# Side-chain swaps in a minibinder against an HU family DNA-binding protein

The target was an HU family DNA-binding protein from Rhodospirillales: MNQRDMLAAVQKKTGLPLKDCKAVVEAFFDTVTKTSKKEPVRTTLGTFVVAKRAARMGRNPQTGEAIKIAASKKFRFRPSKATKEAVM

The starting design was a 65-residue minibinder: SRAMLYDELFNIWMRIANIIDEAIEAKKKHGGKKGRAIGKRLWKRLEREFERMEKPMQELLDEDD

Computed backbone of the complex, before any changes:
């Protein structure tokens, strides 16, 4: 199933023009991306989370050398209990 | 591009919805032990889709930086 077929299915279910269905999907993921930087975004299927790790000094366990670990942001999706129960 | 990332995410979400529908139908049709076994296999497929979603979402996150 390609994107056109999927958008057509959404359009049929909602009664909205295809252009509007596409705009809603794009707004959803744009909102999730921006909001998750501040706080988790909870949905029925699960939670969108950004884990932030500050820059820090680590140590190579093989050589013992100090290494600089850069700051990072990691995006994760955590499925809800309801989703697990529905499937399993 | 952002448009391509949104397209990828939409397709992943629709596959997730289809897998969930398949699992619900399998529970109705088979039930019991067989239904649970099918659900476990479908859950593994679903976990792969959840993992697939993380990369394009990460790219959107990084693009805003």
């Amino acid at each position: 199933m390609n994107q056109r077929d999927m958008l057509a299915a959404v359009q049929k279910k909602t009664g909205l023009p295809l252009k509007d269905c596409k705009a809603v999907v794009e707004a959803f993921f744009d909102t999730v991306t921006k909001t998750s930087k501040k706080e988790p975004v909870r949905t029925t299927l699960g939670t969108f989370v950004v884990a932030k790790r500050a820059a820090r000094m680590g140590r190579n366990p093989q050589t013992g050398e100090a290494i600089k670990i850069a700051a990072s942001k990691k995006f994760r999706f955590r499925p809800s209990k309801a989703t697990k129960e529905a499937v399993m | 591009s952002r448009a391509m990332l949104y397209d990828e995410l939409f397709n992943i979400w629709m596959r997730i919805a289809n897998i969930i529908d398949e699992a619900i139908e399998a529970k109705k049709k088979h039930g019991g032990k067989k239904g649970r076994a099918i659900g476990k296999r479908l859950w593994k497929r679903l976990e792969r889709e959840f993992e697939r979603m993380e990369k394009p979402m990460q790219e959107l996150l990084d693009e805003d930086d």

The binder's two helices lay across a largely hydrophobic site that included target F29, L45, F48, F75, F77 and P79. Binder W43 rested against the target's C-terminal stretch, from P79 to M88, while target D30, K37, K73 and R76 supplied salt bridges. All structures and binding effects here were computed, and confirming them would take experiments. Each mutant was built from and compared with the template, meaning the best design up to that point; swaps always name binder residues.

1. With Y6F, W13L and A17G, the modelled complex seemed more tightly bound. Binder F6 stayed against target E26, F29 and D30, though losing the hydroxyl cost a hydrogen bond to D30. Binder W13 had reached target F29, L45 and F48, whereas the smaller leucine kept only F29. Position 17 had no lasting contact in either form. These losses did not explain the gain, and no swap could be credited alone. This mutant became the template.

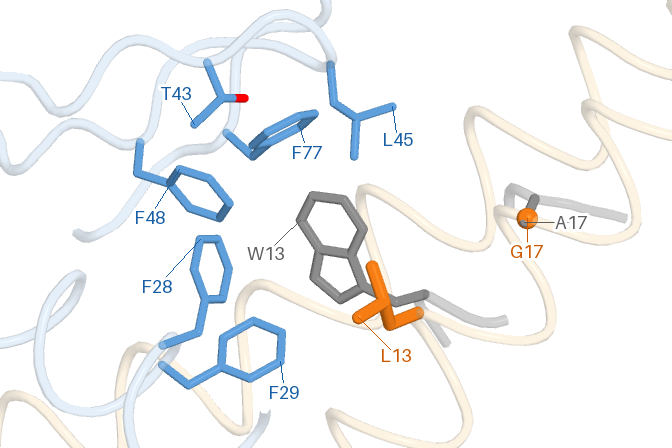
W13L and A17G near target F29, L45 and F48, with old side chains gray, new ones orange and target residues blue. Only one of the repeated predictions is pictured each time, with dashes for its possible hydrogen bonds; the text goes by what most predictions agree on, which may be fewer bonds.

2. Computed for G39A: essentially unaltered binding to the target. The glycine had only grazed target V87 and M88. Alanine's methyl group settled against M88, but binder K40 lost its contact with that same residue, so one small contact may simply have replaced another. The template stayed as it was.

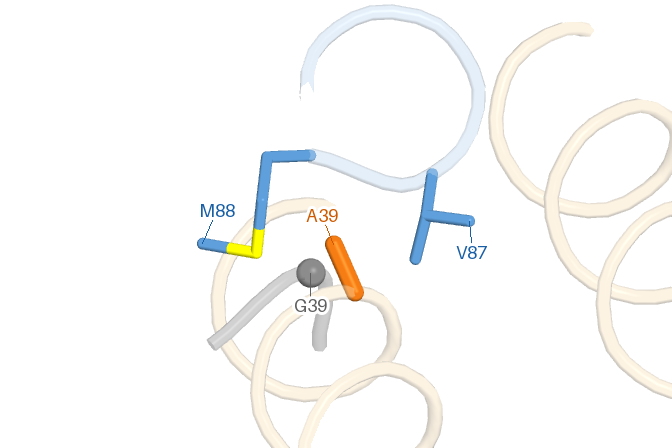
G39A beside target V87 and M88.

3. There was reason to expect that R2Y, M14N and E54K made binding neither stronger nor weaker. The swaps at 2 and 54 removed salt bridges to target D30 and R76. Binder K54 still touched target F75 but lacked glutamate's hydrogen bond to the F77 backbone, and binder N14 merely brushed target V10. A new salt bridge from binder D64 to target K34 may have compensated, or the lost polar contacts may have been worth little. The swaps were not kept.

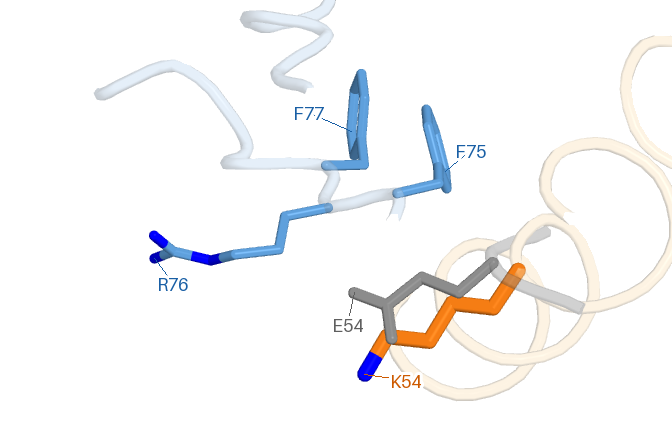
E54K beside target F75, R76 and F77.

4. Bottom line on F10L, M57I and D65Y: much poorer predicted binding. Binder L10 kept target V25 and added Q3. At 57, isoleucine retained target T33 and F75 but exchanged F29 for F48, while tyrosine at 65 gave up salt bridges to target K37 and K73 and only leaned on K37. Either the missing charge or a branched side chain fitting less well than flexible methionine could have hurt, as could the smaller residue at 10. The template was retained.

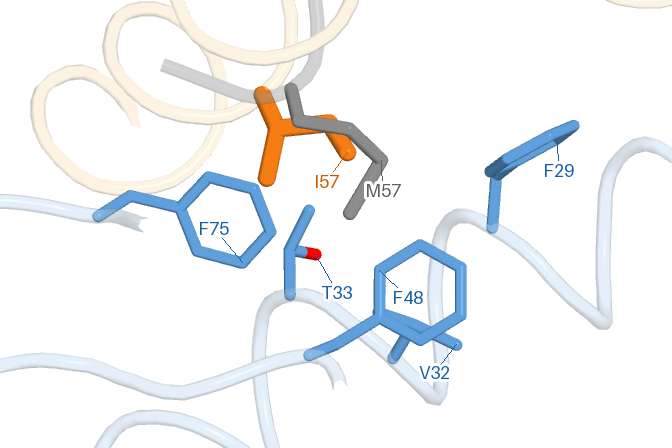
M57I among target F29, T33, F48 and F75.

5. With D7A, L42I and L61A, the modelled complex seemed far more loosely bound. Binder L61 had nestled among target T33, K37, V50 and K73; alanine offered only a backbone hydrogen bond to K37. D7A removed a salt bridge to target K22, along with a likely repulsion from E26, and binder I42 made fuller contact with target V87. The lost leucine packing was a plausible main cause, although it was not tested alone. The mutant was set aside.

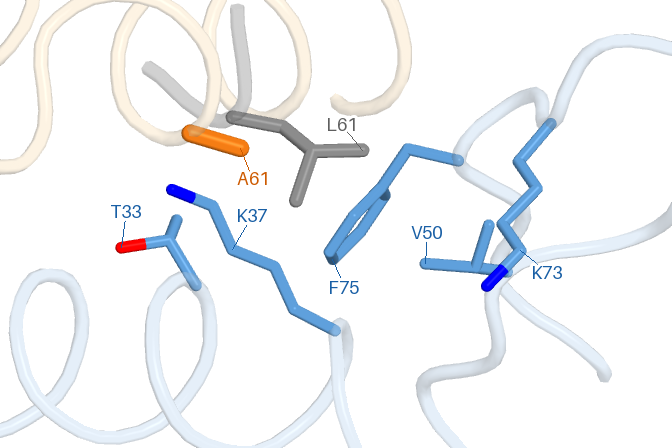
L61A among target T33, K37, V50 and K73.

6. Computed for D7E, N18M and M57G: much weaker binding, with no reliable placement of the binder. In the template, binder M57 had lain against target F29, T33 and F75, binder D7 had paired with target K22, and position 18 had lacked a steady partner. Since D7E preserved the charge, suspicion fell more on glycine, which removed a hydrophobic side chain and tends to destabilize helices. The template did not change.

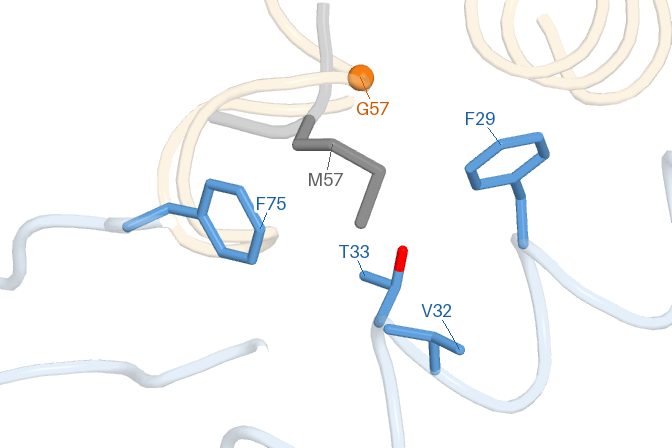
M57G laid onto the template's pose, near target F29, V32, T33 and F75.

7. There was reason to expect that L42R, F50L and D64G made binding far weaker. The mutant's position was too uncertain to assign contacts. Previously, binder F50 had covered target L45, F77 and P79, a patch that leucine may have filled less well. The other swaps put a charge where leucine had skimmed target V87, and a glycine into the helix where aspartate had sat near target D30. None was carried forward.

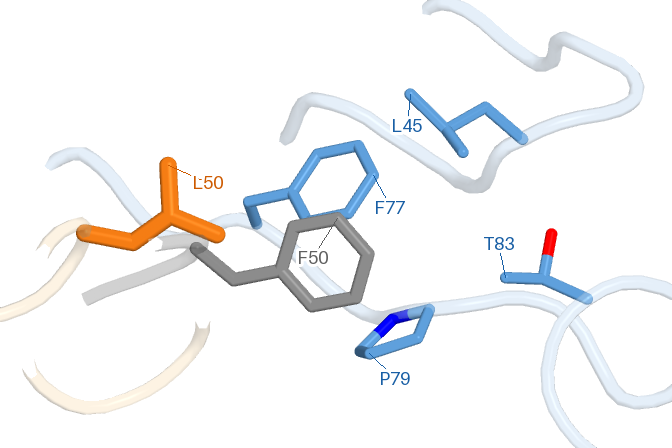
F50L laid onto the template's pose, near target L45, F77 and P79.

8. Bottom line on F50H: much poorer predicted binding. Histidine still met target F77 and P79 but no longer L45, and binder K40 lost contact with target M88. This single swap showed how sensitive position 50 was. A ring alone was apparently insufficient: the nonpolar patch seemed to need phenylalanine's greater size and hydrophobicity. The template kept F50.

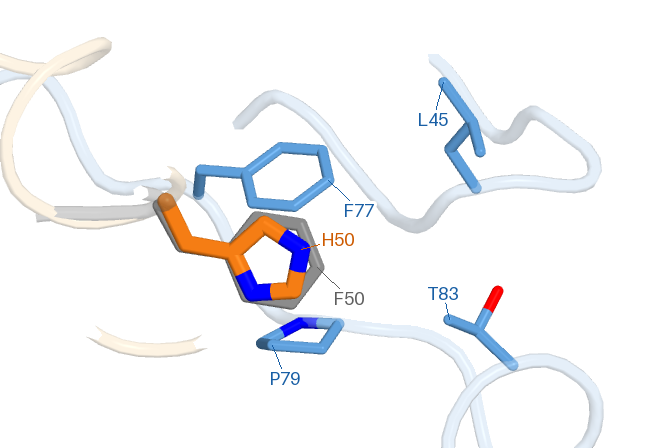
F50H beside target L45, F77, P79 and T83.

9. With N11F, L42M and M57P, the modelled complex seemed much more loosely bound, and no dependable arrangement emerged. Binder N11 and L42 had made little contact, whereas M57 had engaged target F29, T33 and F75. Proline lacks both methionine's reach and the backbone NH needed for helical hydrogen bonding, making it the likeliest cause among the three. The template stood.

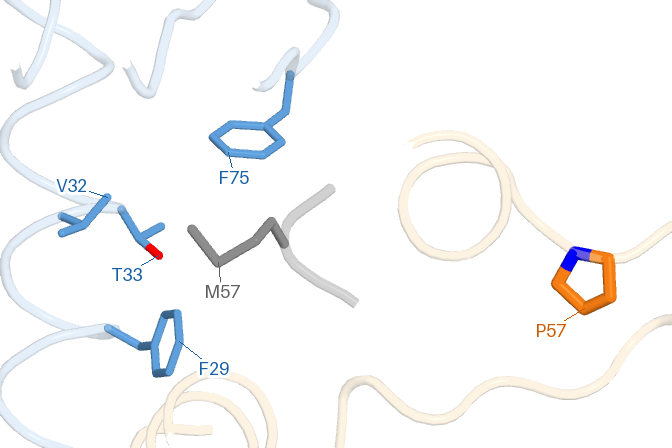
M57P laid onto the template's pose, near target F29, T33 and F75.

10. Computed for F6Y, L9Y and F50L: far weaker binding to the target. New contacts could not be read with confidence. Tyrosine at 6 had been accommodated in the starting design, which pointed toward the other swaps. L9Y introduced bulk and a hydroxyl where leucine had met target F29, and F50L again removed the ring facing target L45, F77 and P79. The mutant was dropped.

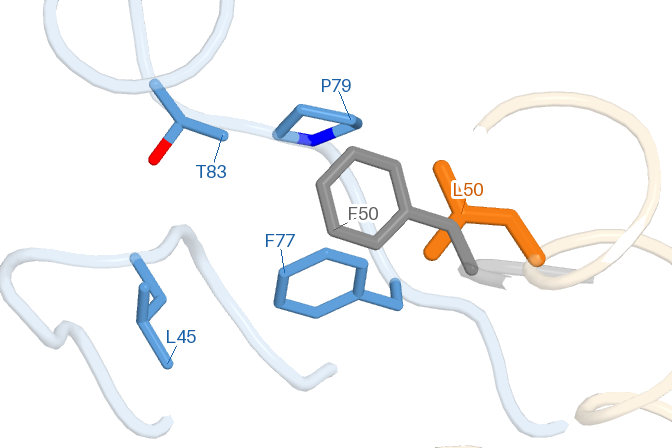
F50L near target L45, F77, P79 and T83.

11. There was reason to expect that N11S, N18A and D64E left binding about the same. Binder S11 gained a hydrogen bond to target Q3, and binder A18 just reached target M1. The longer E64 of the binder lay against target K34 and K37 but remained near the like-charged D30. Polar contacts compete with water, which may explain why these additions brought so little. The template was unchanged.

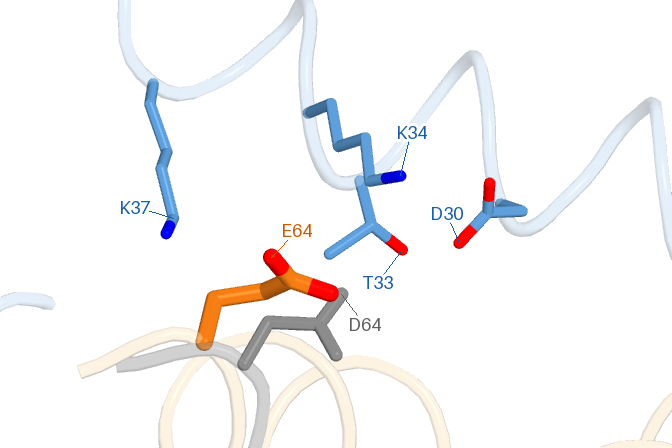
D64E near target D30, K34 and K37.

12. Bottom line on N18M: improved predicted binding. Asparagine had found no lasting partner, but methionine lay along target M1, N2, Q3 and M6, and binder N11 gained a hydrogen bond to target Q3. A long, flexible, nonpolar side chain apparently suited this N-terminal surface, which alanine had hardly reached. The result also suggested that N18M had not caused the decline in mutant 6. This mutant became the template.

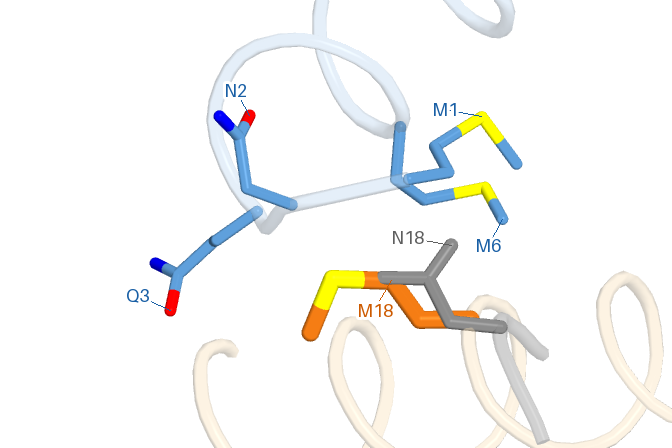
N18M beside target M1, N2, Q3 and M6.

13. With M18K, L46D and L60Y, the modelled complex seemed far more loosely bound, and its geometry was uncertain. Lysine replaced the methionine covering the target's N-terminus, while aspartate replaced a leucine lightly touching target T83 and V87. Charges are costly to bury against nonpolar surfaces, so either could have been responsible. The added bulk at 60, near target T33, could not be excluded. All three swaps were discarded.

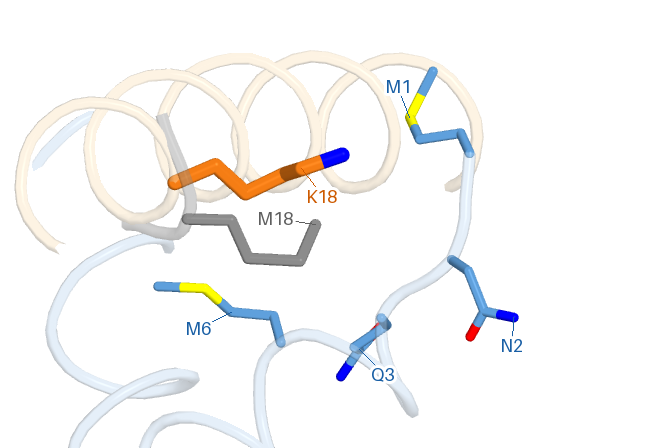
M18K near target M1, N2, Q3 and M6.

14. Computed for L9I, E54F and Q58K: much weaker binding, without a trustworthy pose. In the template, binder L9 had touched target F29, binder E54 had lain against target F75 and R76, and binder Q58 had hydrogen-bonded to the target backbone at K73 and F75. Lysine cannot both donate and accept hydrogen bonds as glutamine does, and this basic target strand may also have repelled it. The other swaps could have contributed too. The template was kept.

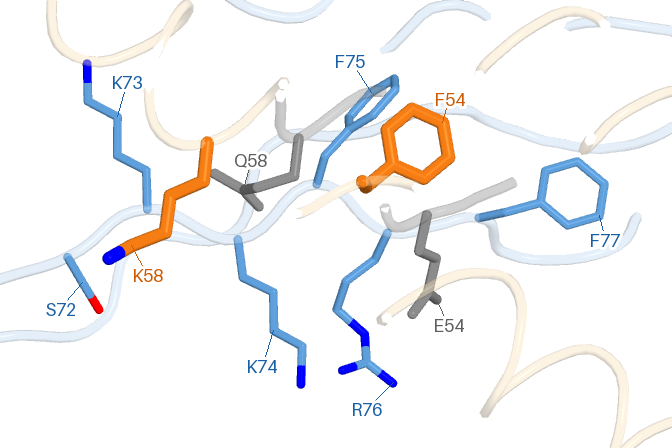
E54F and Q58K along target K73, K74, F75 and R76.

15. There was reason to expect that I20F, E22A and P56T made binding stronger. Isoleucine at 20 had only skimmed target L45 and V87; phenylalanine pressed against both and reached T83 and A86. Nearby, binder L46 settled onto target V87, although binder I16 lost target L45. Positions 22 and 56 had no steady contact before or after, so filling a hydrophobic gap at 20 was a plausible explanation, though never isolated. All three swaps entered the template.

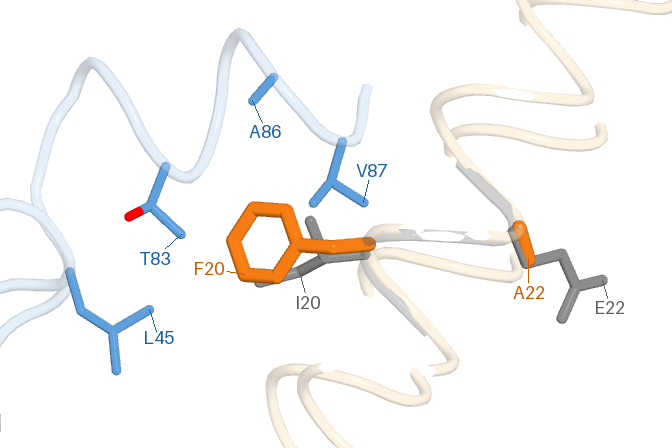
I20F and E22A, shown with target L45, T83, A86 and V87.

16. Bottom line on F6N, M53V and E54L: much poorer predicted binding, with the binder's placement unresolved. Binder F6 had covered target E26, F29 and D30, and binder M53 had reached among target F29, F48 and F77. Polar asparagine and short valine probably covered those aromatic rings less well, while leucine at 54 could not reproduce glutamate's hydrogen bond to the target F77 backbone. The swaps were not adopted.

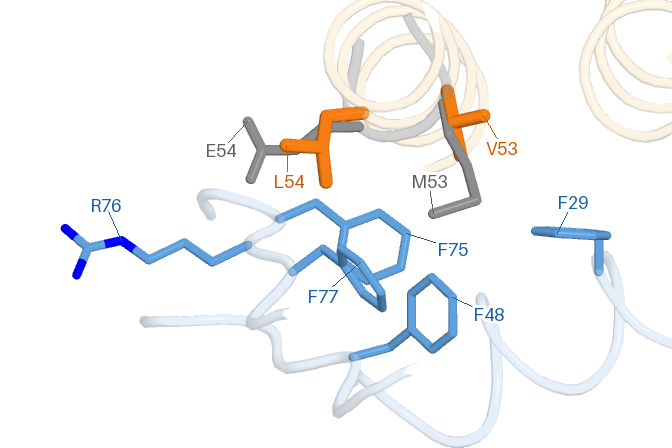
E54L and M53V near target F29, F48, R76 and F77.

17. With K27E, the modelled complex seemed about as tightly bound. Lysine had donated hydrogen bonds to the target backbone at E85 and A86, whereas glutamate made no persistent contact. Those bonds at the edge of the site apparently contributed little. The template kept K27.

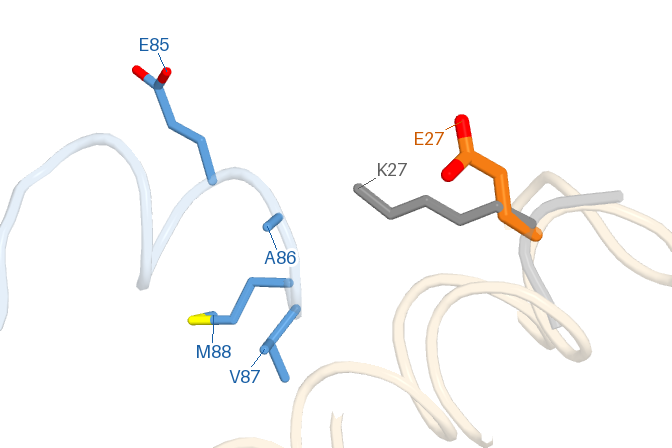
K27E near target E85, A86, V87 and M88.

The best design overall was mutant 15, which carried Y6F, W13L, A17G, N18M, I20F, E22A and P56T. It had a confidently modelled interface and was predicted to bind far better than the starting design.

Its sequence was: SRAMLFDELFNILMRIGMIFDAAIEAKKKHGGKKGRAIGKRLWKRLEREFERMEKTMQELLDEDD

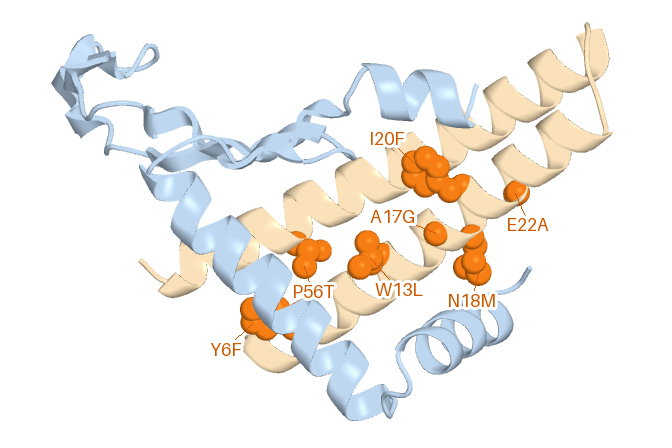
The final complex, with the target pale blue, the binder pale orange and side chains that differ from the start as orange spheres.

Against this target, the predictions favored hydrophobic side chains large enough to cover its nonpolar surface. Single swaps supported two binder positions directly: phenylalanine at 50, against target L45, F77 and P79, and methionine at 18, along the target's N-terminus. Combined swaps suggested, less firmly, phenylalanine at binder positions 6 and 20, flexible methionines at 53 and 57 among the target's aromatic rings, leucine at 61, and glutamine at 58 to pair with the target's backbone. Size was not always an advantage, since the best design had leucine in place of tryptophan at 13.

The predictions tolerated losing the polar contacts of binder R2, K27 and E54. They disfavored mutants that shrank the hydrophobic residues at 50, 53, 57 or 61, put charges at 18 and 46, or placed glycine or proline in the helix at 57.